Substitutions in a nanobody designed against formamidopyrimidine-DNA glycosylase

The starting design is a 113-residue nanobody that sets all three CDR loops against bacterial formamidopyrimidine-DNA glycosylase, a repair enzyme that removes oxidized purines from DNA. All structures and binding effects here are inferred by computation, not observed in experiments.

Target sequence: MPELPEVETVRRALAQHLCGQEVTAVQVLNPRLRMAVDARALAGLVGLPLQAVNRRGKYLLLLFSGRILVCHLGMSGRFSLSLPGEELPAHTHVVFAFTSRQRLVYVDPRRFGLLLLVDREELIPFFPLGPEPTDVSAVEQQLLVAKKRSKSPVRNVLLDQKIIAGVGNIYANEALFAAGIRPQTPMGRLTRKQISALSVALRQVIERAIAAGGTTLKDGSFRNALGDPGYFAVDLAVYDREGQPCVRCGKGIRRLVLTGRSAYFCPSCQH

Starting nanobody: DVQLQASGGGSVQAGGSLRLSCVASQNLDNFFAIGWYRQVPGSQRERVALINMDGTGYAGSVEGRFTISRDNAKNSIYLQMNNLKPEDSAVYYCRALSSRSYWGQGTQVTVSS

Here is the predicted structure of the unmutated complex.
């Protein structure tokens, strides 16, 4: 599932390769996503330049003059960049052709993604999202409020997009490791010092992941897997590492299930 | 074609409450976002409250006093307005957003001091 660092890497790649170019064609191969893709609306992009690619939380906003394509990758959504004549990946939903002859290809095997075209004047702030995870003081404030109001485990609080935008299970578990906090800890049991440490750790983990994405952009290996968290897995401390040695102390990483999702921690380094 | 029918406006003294309703002609899951906006004569329409896939959001001026909710079985969205102030007097509009915006007819809310 793509999280903020993967989406920011996609944002940068699309901006770098496609901004300033015009759409020459749009082909909807399969309209079935979270909301049905409106092929007639998307055809209206033909002749419009991509002016900018913005991001808020896990949303991509592709600006086409007076129109905005709102994208969310869901659980399995990916973009790829291809050339004419190259074979399209399985589960391709939409293909956007540009004046450079590059094609932007949207792939979503599980169909939970969103591709929604709206008029720019219709786009009033509609994202009821918490602060960006890199804003340490705003994140700390949100977690202090959650300490008073929530009985949920801290890992689940970090997943709530109304509390902090763009954080998913990978980077929630990584931040908790960096802060020395167990993922099952009830939110109310965290000390103010732990909340401060977690807020700093979250920024650091997110910024490191974004930097790692910049490396994959330079070598071009990302072209078939924009938004795939697998490109960042090499640097993970705990996520999906059950039974492997902790990078800090060597103890075996543990796994437990919280509300249907795996959480990972070092039983020695996290309390 | 999407139609939205707003109702529930009226006159109330400051500190009072009102509940606005908006009935859509289709399932609310067909929309990316649904919400309430208000307009005072001579001003631009401003967002009051919104629901989308990430949850709810409120304008700072109404947070803690207003609550947006939805009932998918009735294709309805609601705005519970508590502790009303004269500054809340406006025409209130419901909005549903998909590839385009659909607006309900306004319902007047008047709060007297």
């Amino acid at each position: 599932m793509p999280e903020l660092p993967e989406v920011e890497t996609v944002r940068r790649a699309l901006a770098q390769h496609l901004c300033g170019q015009e759409v020459t064609a749009v082909q909807v191969l399969n309209p079935r996503l979270r909301m049905a893709v409106d092929a007639r609306a998307l055809a209206g992009l033909v002749g419009l330049p991509l002016q900018a690619v913005n991001r808020r939380g896990k949303y991509l906003l592709l600006l086409f003059s007076g129109r905005i394509l709102v994208c969310h990758l869901g659980m399995s959504g990916r973009f790829s960049l291809s050339l004419p004549g190259e074979e399209l990946p399985a589960h391709t939903h939409v293909v956007f052709a540009f004046t450079s002859r590059q094609r932007l290809v949207y792939v979503d095997p599980r169909r939970f993604g969103l591709l929604l075209l709206v008029d720019r004047e219709e786009l009033i702030p509609f994202f009821p999202l918490g602060p960006e995870p890199t804003d340490v003081s705003a994140v700390e404030q949100q977690l202090l409020v959650a300490k008073k109001r929530s009985k949920s485990p801290v890992r689940n609080v970090l997943l709530d997009q109304k509390i902090i935008a763009g954080v998913g299970n990978i980077y929630a578990n990584e931040a908790l490791f960096a802060a020395g906090i167990r993922p099952q800890t009830p939110m109310g049991r965290l000390t103010r010092k732990q909340i401060s440490a977690l807020s700093v750790a979250l920024r650091q983990v997110i910024e490191r992941a974004i930097a790692a994405g910049g490396t994959t952009l330079k070598d071009g290996s990302f072209r078939n897997a924009l938004g795939d968290p697998g490109y960042f897995a090499v640097d993970l401390a705990v996520y999906d590492r059950e039974g492997q040695p902790c990078v800090r102390c060597g103890k075996g990483i543990r796994r437990l299930v919280l509300t249907g999702r795996s959480a990972y921690f070092c039983p020695s380094c996290q309390h | 074609d999407v139609q939205l029918q707003a109702s529930g406006g009226g006159s109330v003294q400051a500190g009072g409450s009102l509940r606005l309703s908006c009935v859509a002609s289709q399932n609310l899951d067909n929309f990316f976002a649904i919400g309430w906006y208000r307009q005072v004569p001579g001003s631009q329409r401003e967002r009051v409250a919104l629901i989308n896939m990430d949850g709810t959001g409120y304008a700072g001026s109404v947070e803690g006093r207003f609550t947006i909710s939805r009932d998918n079985a009735k294709n309805s969205i609601y705005l519970q307005m508590n502790n009303l102030k004269p500054e809340d007097s406006a025409v209130y509009y419901c909005r549903a957003l998909s590839s385009r915006s659909y607006w309900g007819q306004g319902t007047q809310v008047t709060v007297s001091s």

Numbering is sequential along each chain and follows no antibody scheme. In CDR1, F32 lies on a largely hydrophobic patch formed by target M35, Y59, L114, L116 and F126. In CDR2, L50 and N52 meet the target loop carrying F126 and P128, M53 rests against target R34, Y59 and H72, and D54 hydrogen-bonds to that same tyrosine. In CDR3, L97 leans on target F126, while R95 and S101 hold E122, on a target helix.

Mutant 1. D29N and S98R change two loosely engaged nanobody residues: D29 has no lasting contact, and S98 only grazes target M35, L116 and V118. The modelled interaction gets stronger, and this mutant becomes the current lead. R98 lies against target M35, N29 just reaches it, and nanobody S99 gains a main-chain hydrogen bond to the backbone of target D119. Better seating of CDR3 is a plausible cause, though the two substitutions are not tested separately.

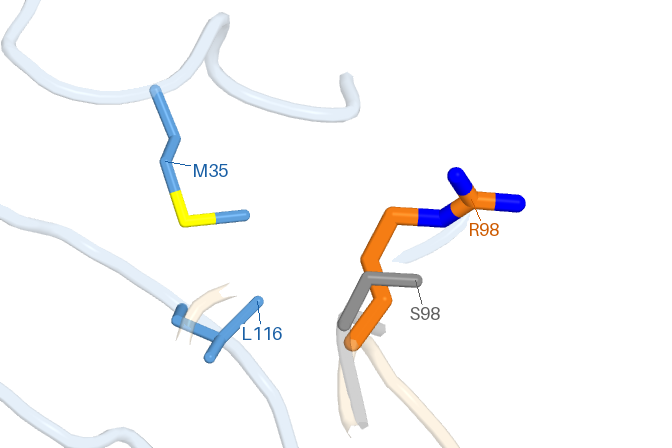
S98R beside target M35 and L116, with the old side chain in gray, the new one in orange and target residues in blue. Only one of the repeated predictions is pictured each time, with dashes for its possible hydrogen bonds; a bond that most other predictions lack is treated as absent in the text.

Mutant 2. A33W enlarges a CDR1 residue that brushes target F126, while D54H replaces the aspartate that hydrogen-bonds to target Y59 and contacts L129. The modelled interaction is much weaker, and neither is kept. No reliable pose emerges. Losing the aspartate's hydrogen bond could be responsible, as could a poor fit for tryptophan.

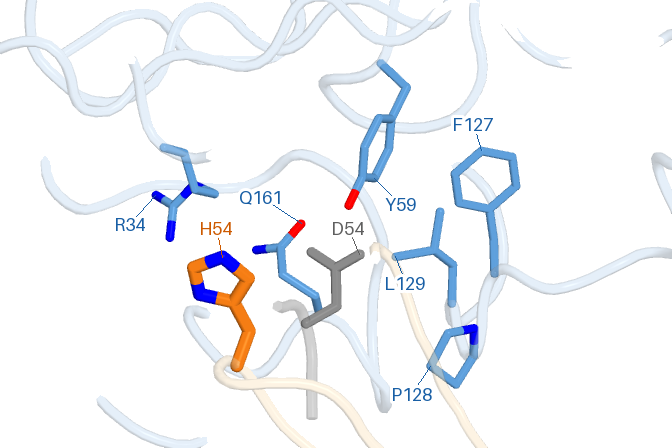
D54H, overlaid on the earlier design's pose, near target Y59, L129 and Q161.

Mutant 3. N52D and G57Y both fall in CDR2, where N52 hydrogen-bonds to the backbone of target F126 and rests on P128, which G57 hardly reaches. Together they strengthen the modelled interaction, and both enter the current lead. D52 trades the old contacts for a salt bridge to target K162, and Y57 lies against target P128 and K162. Nanobody framework residue R47 also settles on that proline. The pair probably works by giving the lysine a complementary charge while covering nearby nonpolar surface with a ring.

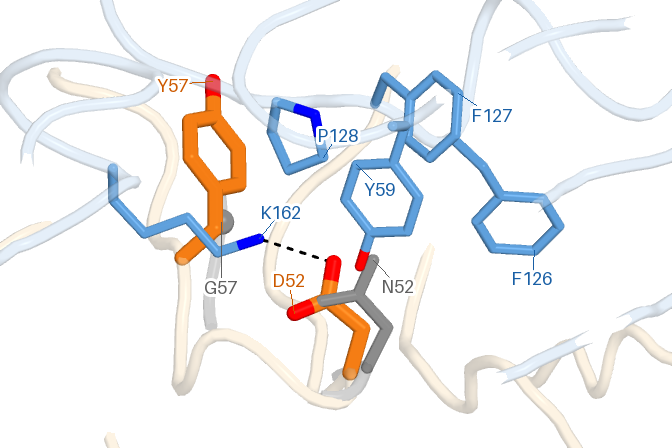
N52D and G57Y with target F126, P128 and K162.

Mutant 4. R98Y and S99L alter the CDR3 segment that rests on target M35 and pairs with the backbone of target D119. This time the modelled interaction weakens sharply, so the current lead stands. With no dependable pose, the reason is uncertain. The S99 bond needs no particular side chain, but it does need a loop shape that these more hydrophobic residues may disfavor.

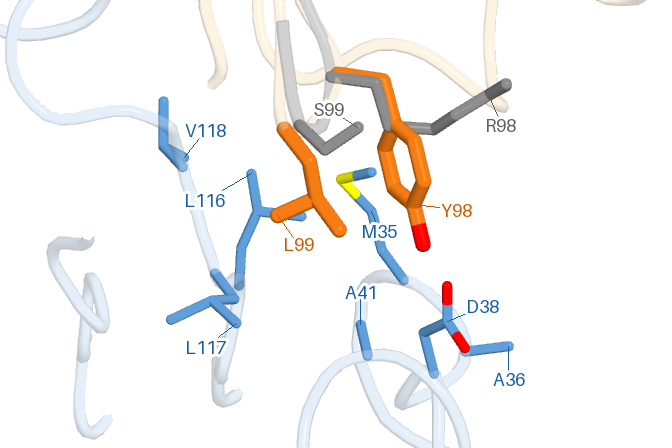
R98Y and S99L, placed on the earlier design's pose, near target M35, A41 and V118.

Mutant 5. L97I and S101T put beta-branched residues into CDR3. L97 contacts target F126, and S101 hydrogen-bonds to target E122 through both its backbone and its side chain. The result is a far weaker modelled interaction, and the pair is dropped. The nanobody cannot be placed with confidence. Branching next to the main chain restricts its conformations, which may matter in this loop.

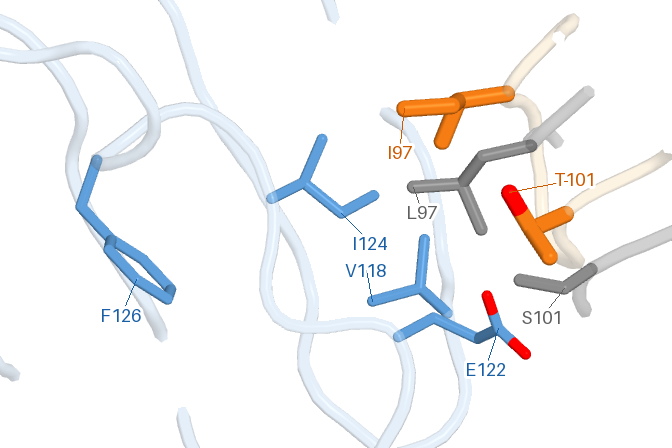
L97I and S101T beside target V118, E122 and F126.

Mutant 6. F32V shrinks the residue now lying on target Y59, L114, L116 and F127, and S101G removes the hydroxyl bonded to target E122. The modelled interaction gets weaker, leaving the current lead unchanged. V32 still reaches target M35, L114, L116 and F126, and nanobody M53 picks up target L114. However, G101 scarcely meets target E122, and nanobody R95 loses its bond to that glutamate's backbone. Either the missing ring or the looser hold on the glutamate could account for the decline.

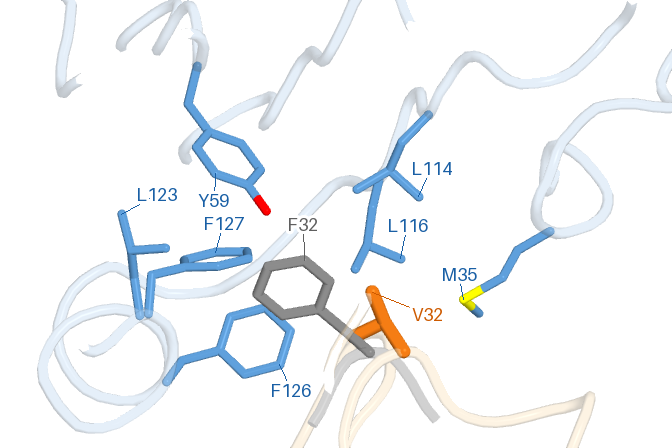
F32V among target M35, Y59, L114, L116, F126 and F127.

Mutant 7. S101T is now tried alone, adding a methyl group to the serine that bonds to target E122. That is enough to make the modelled interaction much weaker, and serine stays. T101 keeps the side-chain hydrogen bond but loses the one from its backbone. Since the glycine in mutant 6 loses both at a smaller overall cost, the missing bond is unlikely to be the whole story. Threonine's branch may also distort the loop, and it could suffice to explain mutant 5.

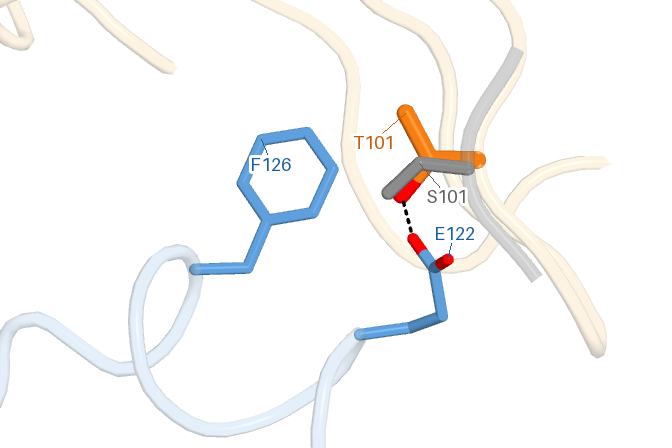
S101T next to target E122 and F126.

Mutant 8. G55P replaces a CDR2 glycine that skims target K162, and R95K replaces the arginine that forms a salt bridge with target E122 and bonds to its backbone. The modelled interaction weakens greatly, and both are discarded. There is no trustworthy pose to inspect. Lysine keeps the charge but lacks arginine's reach and spread of hydrogen-bond donors, while proline may strain CDR2, so either could be at fault.

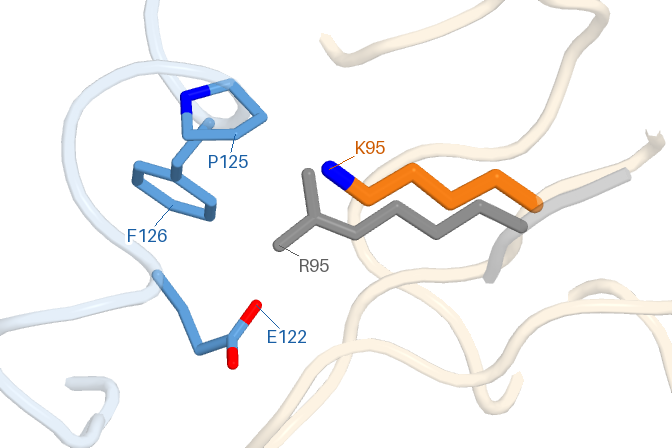
R95K with target E122, P125 and F126.

Mutant 9. F32K exchanges the ring on target Y59, L114, L116 and F127 for a flexible, charged chain. A much weaker modelled interaction follows, and phenylalanine is retained. Although no pose is convincing, the likely problem is the cost of burying a charge on this hydrophobic patch, where the nonpolar valine of mutant 6 can still sit.

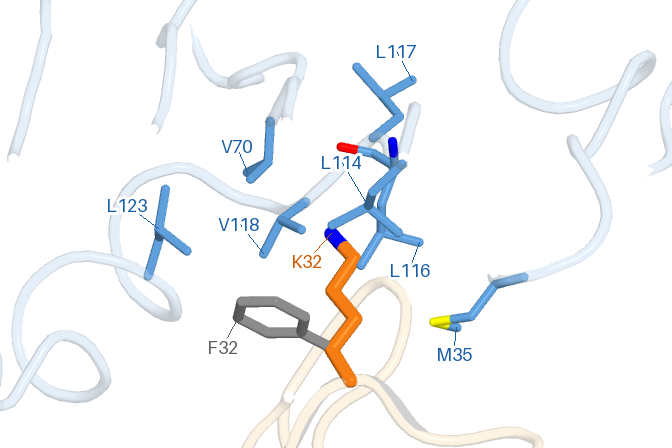
F32K, superposed on the earlier design's pose, near target M35, L114, L116 and L123.

Mutant 10. F31L changes a residue in glancing contact with target M35, and S99R changes the one paired with the backbone of target D119. The modelled interaction comes out far weaker, so neither carries forward. L31 remains peripheral. R99 keeps the backbone bond, adds a salt bridge to target D119 and contacts A41, but approaches the target's positive R67. Meanwhile nanobody R95 loses its salt bridge and hydrogen bond to target E122, and S101 loses its side-chain bond there. The new salt bridge apparently cannot offset the repulsion and these losses.

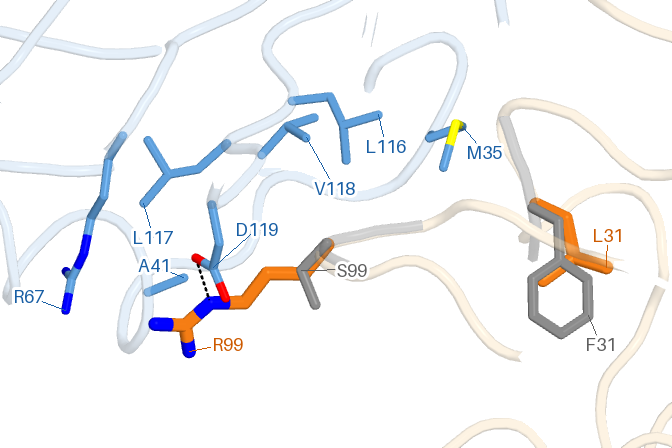
F31L and S99R with target M35, A41, R67 and D119.

Mutant 11. F31K puts lysine at the CDR1 position that only brushes target M35. It greatly weakens the modelled interaction and is set aside. No clear pose results, and the old residue's slight contact does not explain so large an effect. Perhaps F31 supports the shape of CDR1, which would also fit mutant 10.

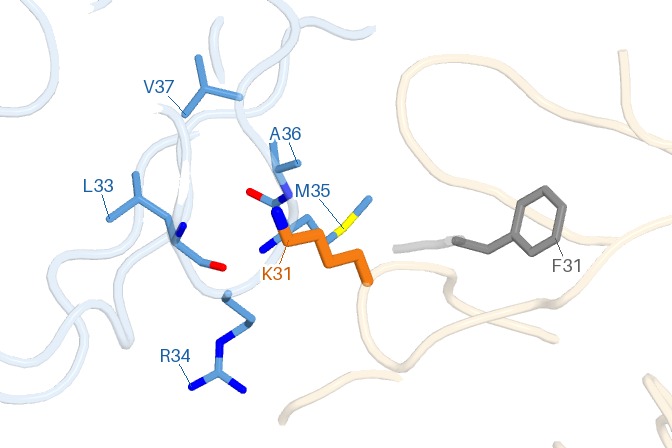
F31K, overlaid on the earlier design's pose, beside target R34, M35 and A36.

Mutant 12. M53W brings an indole to the spot where methionine lies against target R34, Y59 and H72. The modelled interaction is weaker, and the current lead keeps methionine. W53 holds on to target R34 and H72 and reaches G113 and L114, but gives up Y59. A flexible chain probably follows this surface better than a broad, rigid ring.

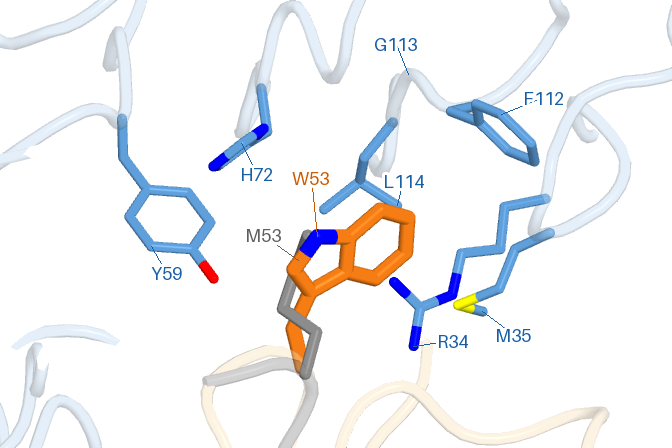
M53W among target R34, Y59, H72, G113 and L114.

Mutant 13. A33F enlarges the CDR1 alanine, which in the current lead sits against target F126. Here the modelled interaction grows stronger, and the substitution is kept. F33 itself only grazes target P128. Around it, nanobody Y57 gains contact with target F126 and nanobody L97 with target E122, while framework R47 leaves target P128. The benefit therefore looks indirect, perhaps a repacking of neighboring side chains.

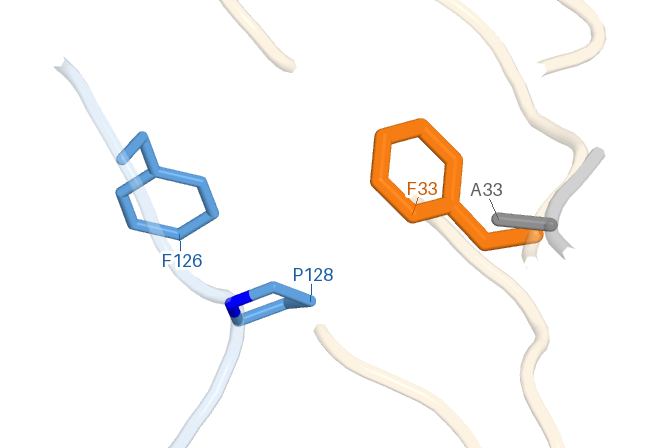
A33F beside target F126 and P128.

Mutant 14. F33Y adds a hydroxyl to the ring near target P128, and M53S shortens the side chain lying on target R34, Y59 and H72. The modelled interaction becomes much weaker, and the current lead is unchanged. The pose is too uncertain to read. Serine probably cannot replace methionine's packing, but an ill-accommodated tyrosine hydroxyl may contribute too.

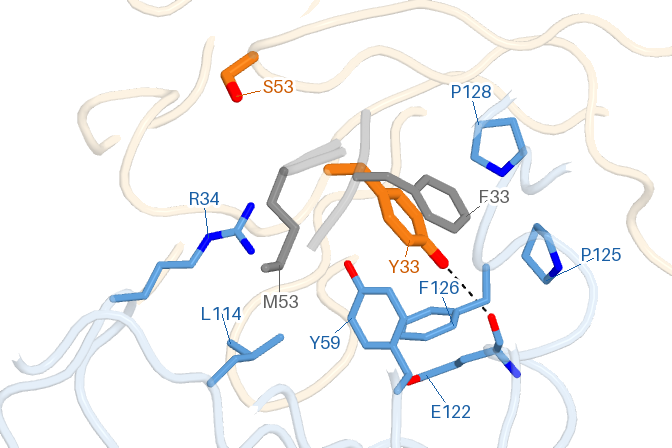
F33Y and M53S with target R34, Y59, F126 and P128.

Mutant 15. N29T alters a residue at the edge of target M35, and L97M replaces the leucine now resting on target V118 and E122. With these two, the modelled interaction is far weaker, and neither is adopted. T29 only skims target R34 and M35, and M97 keeps target E122 but loses V118. Nanobody M53 gains target L114, while nanobody R47 and Y57 both come off target F126. Leucine's shape may help seat the wider interface, though an effect of N29T cannot be excluded.

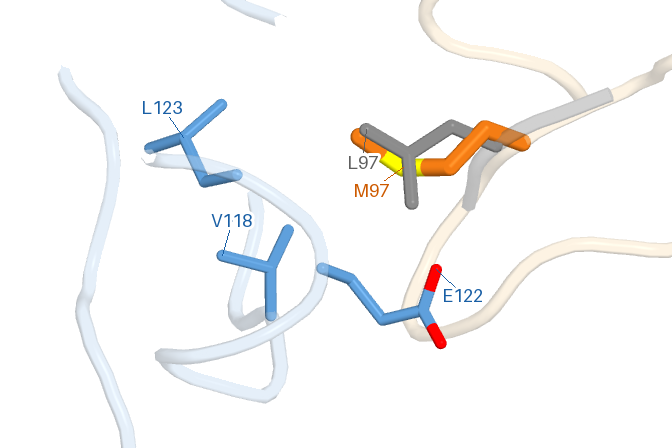
L97M near target V118, E122 and L123.

The best design overall is mutant 13, which carries D29N, A33F, N52D, G57Y and S98R. Its modelled interaction is much stronger than that of the starting design, and its interface is predicted with confidence.

Final nanobody: DVQLQASGGGSVQAGGSLRLSCVASQNLNNFFFIGWYRQVPGSQRERVALIDMDGTYYAGSVEGRFTISRDNAKNSIYLQMNNLKPEDSAVYYCRALRSRSYWGQGTQVTVSS

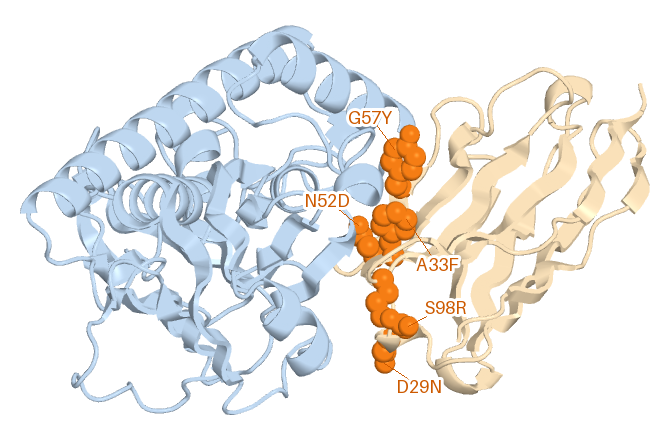
The whole final complex, with the target in pale blue, the nanobody in pale orange and side chains that differ from the start as orange spheres.

Against this target, the predictions favor a hydrophobic center with precisely placed polar contacts around it. At the center they prefer phenylalanine at nanobody position 32, on target Y59, L114, L116, L123 and F127, and flexible methionine at 53, on target R34, Y59 and H72. In CDR2 they favor an acid at 52 together with an aromatic ring at 57 around target K162, with nanobody D54 bonded to target Y59. Nanobody R47, L50 and Y57 cover target F126 and P128, apparently helped by phenylalanine at 33. Nanobody E63 also pairs with target R149, though its contribution is untested.

In CDR3, the favored arrangement has R95 and S101 holding target E122, L97 on target V118, R98 on target M35, and the S99 backbone paired with target D119. The predictions argue against lysine at nanobody positions 31 or 32, tryptophan at 53 and threonine at 101, and against gaining a new contact at the expense of the hold on target E122.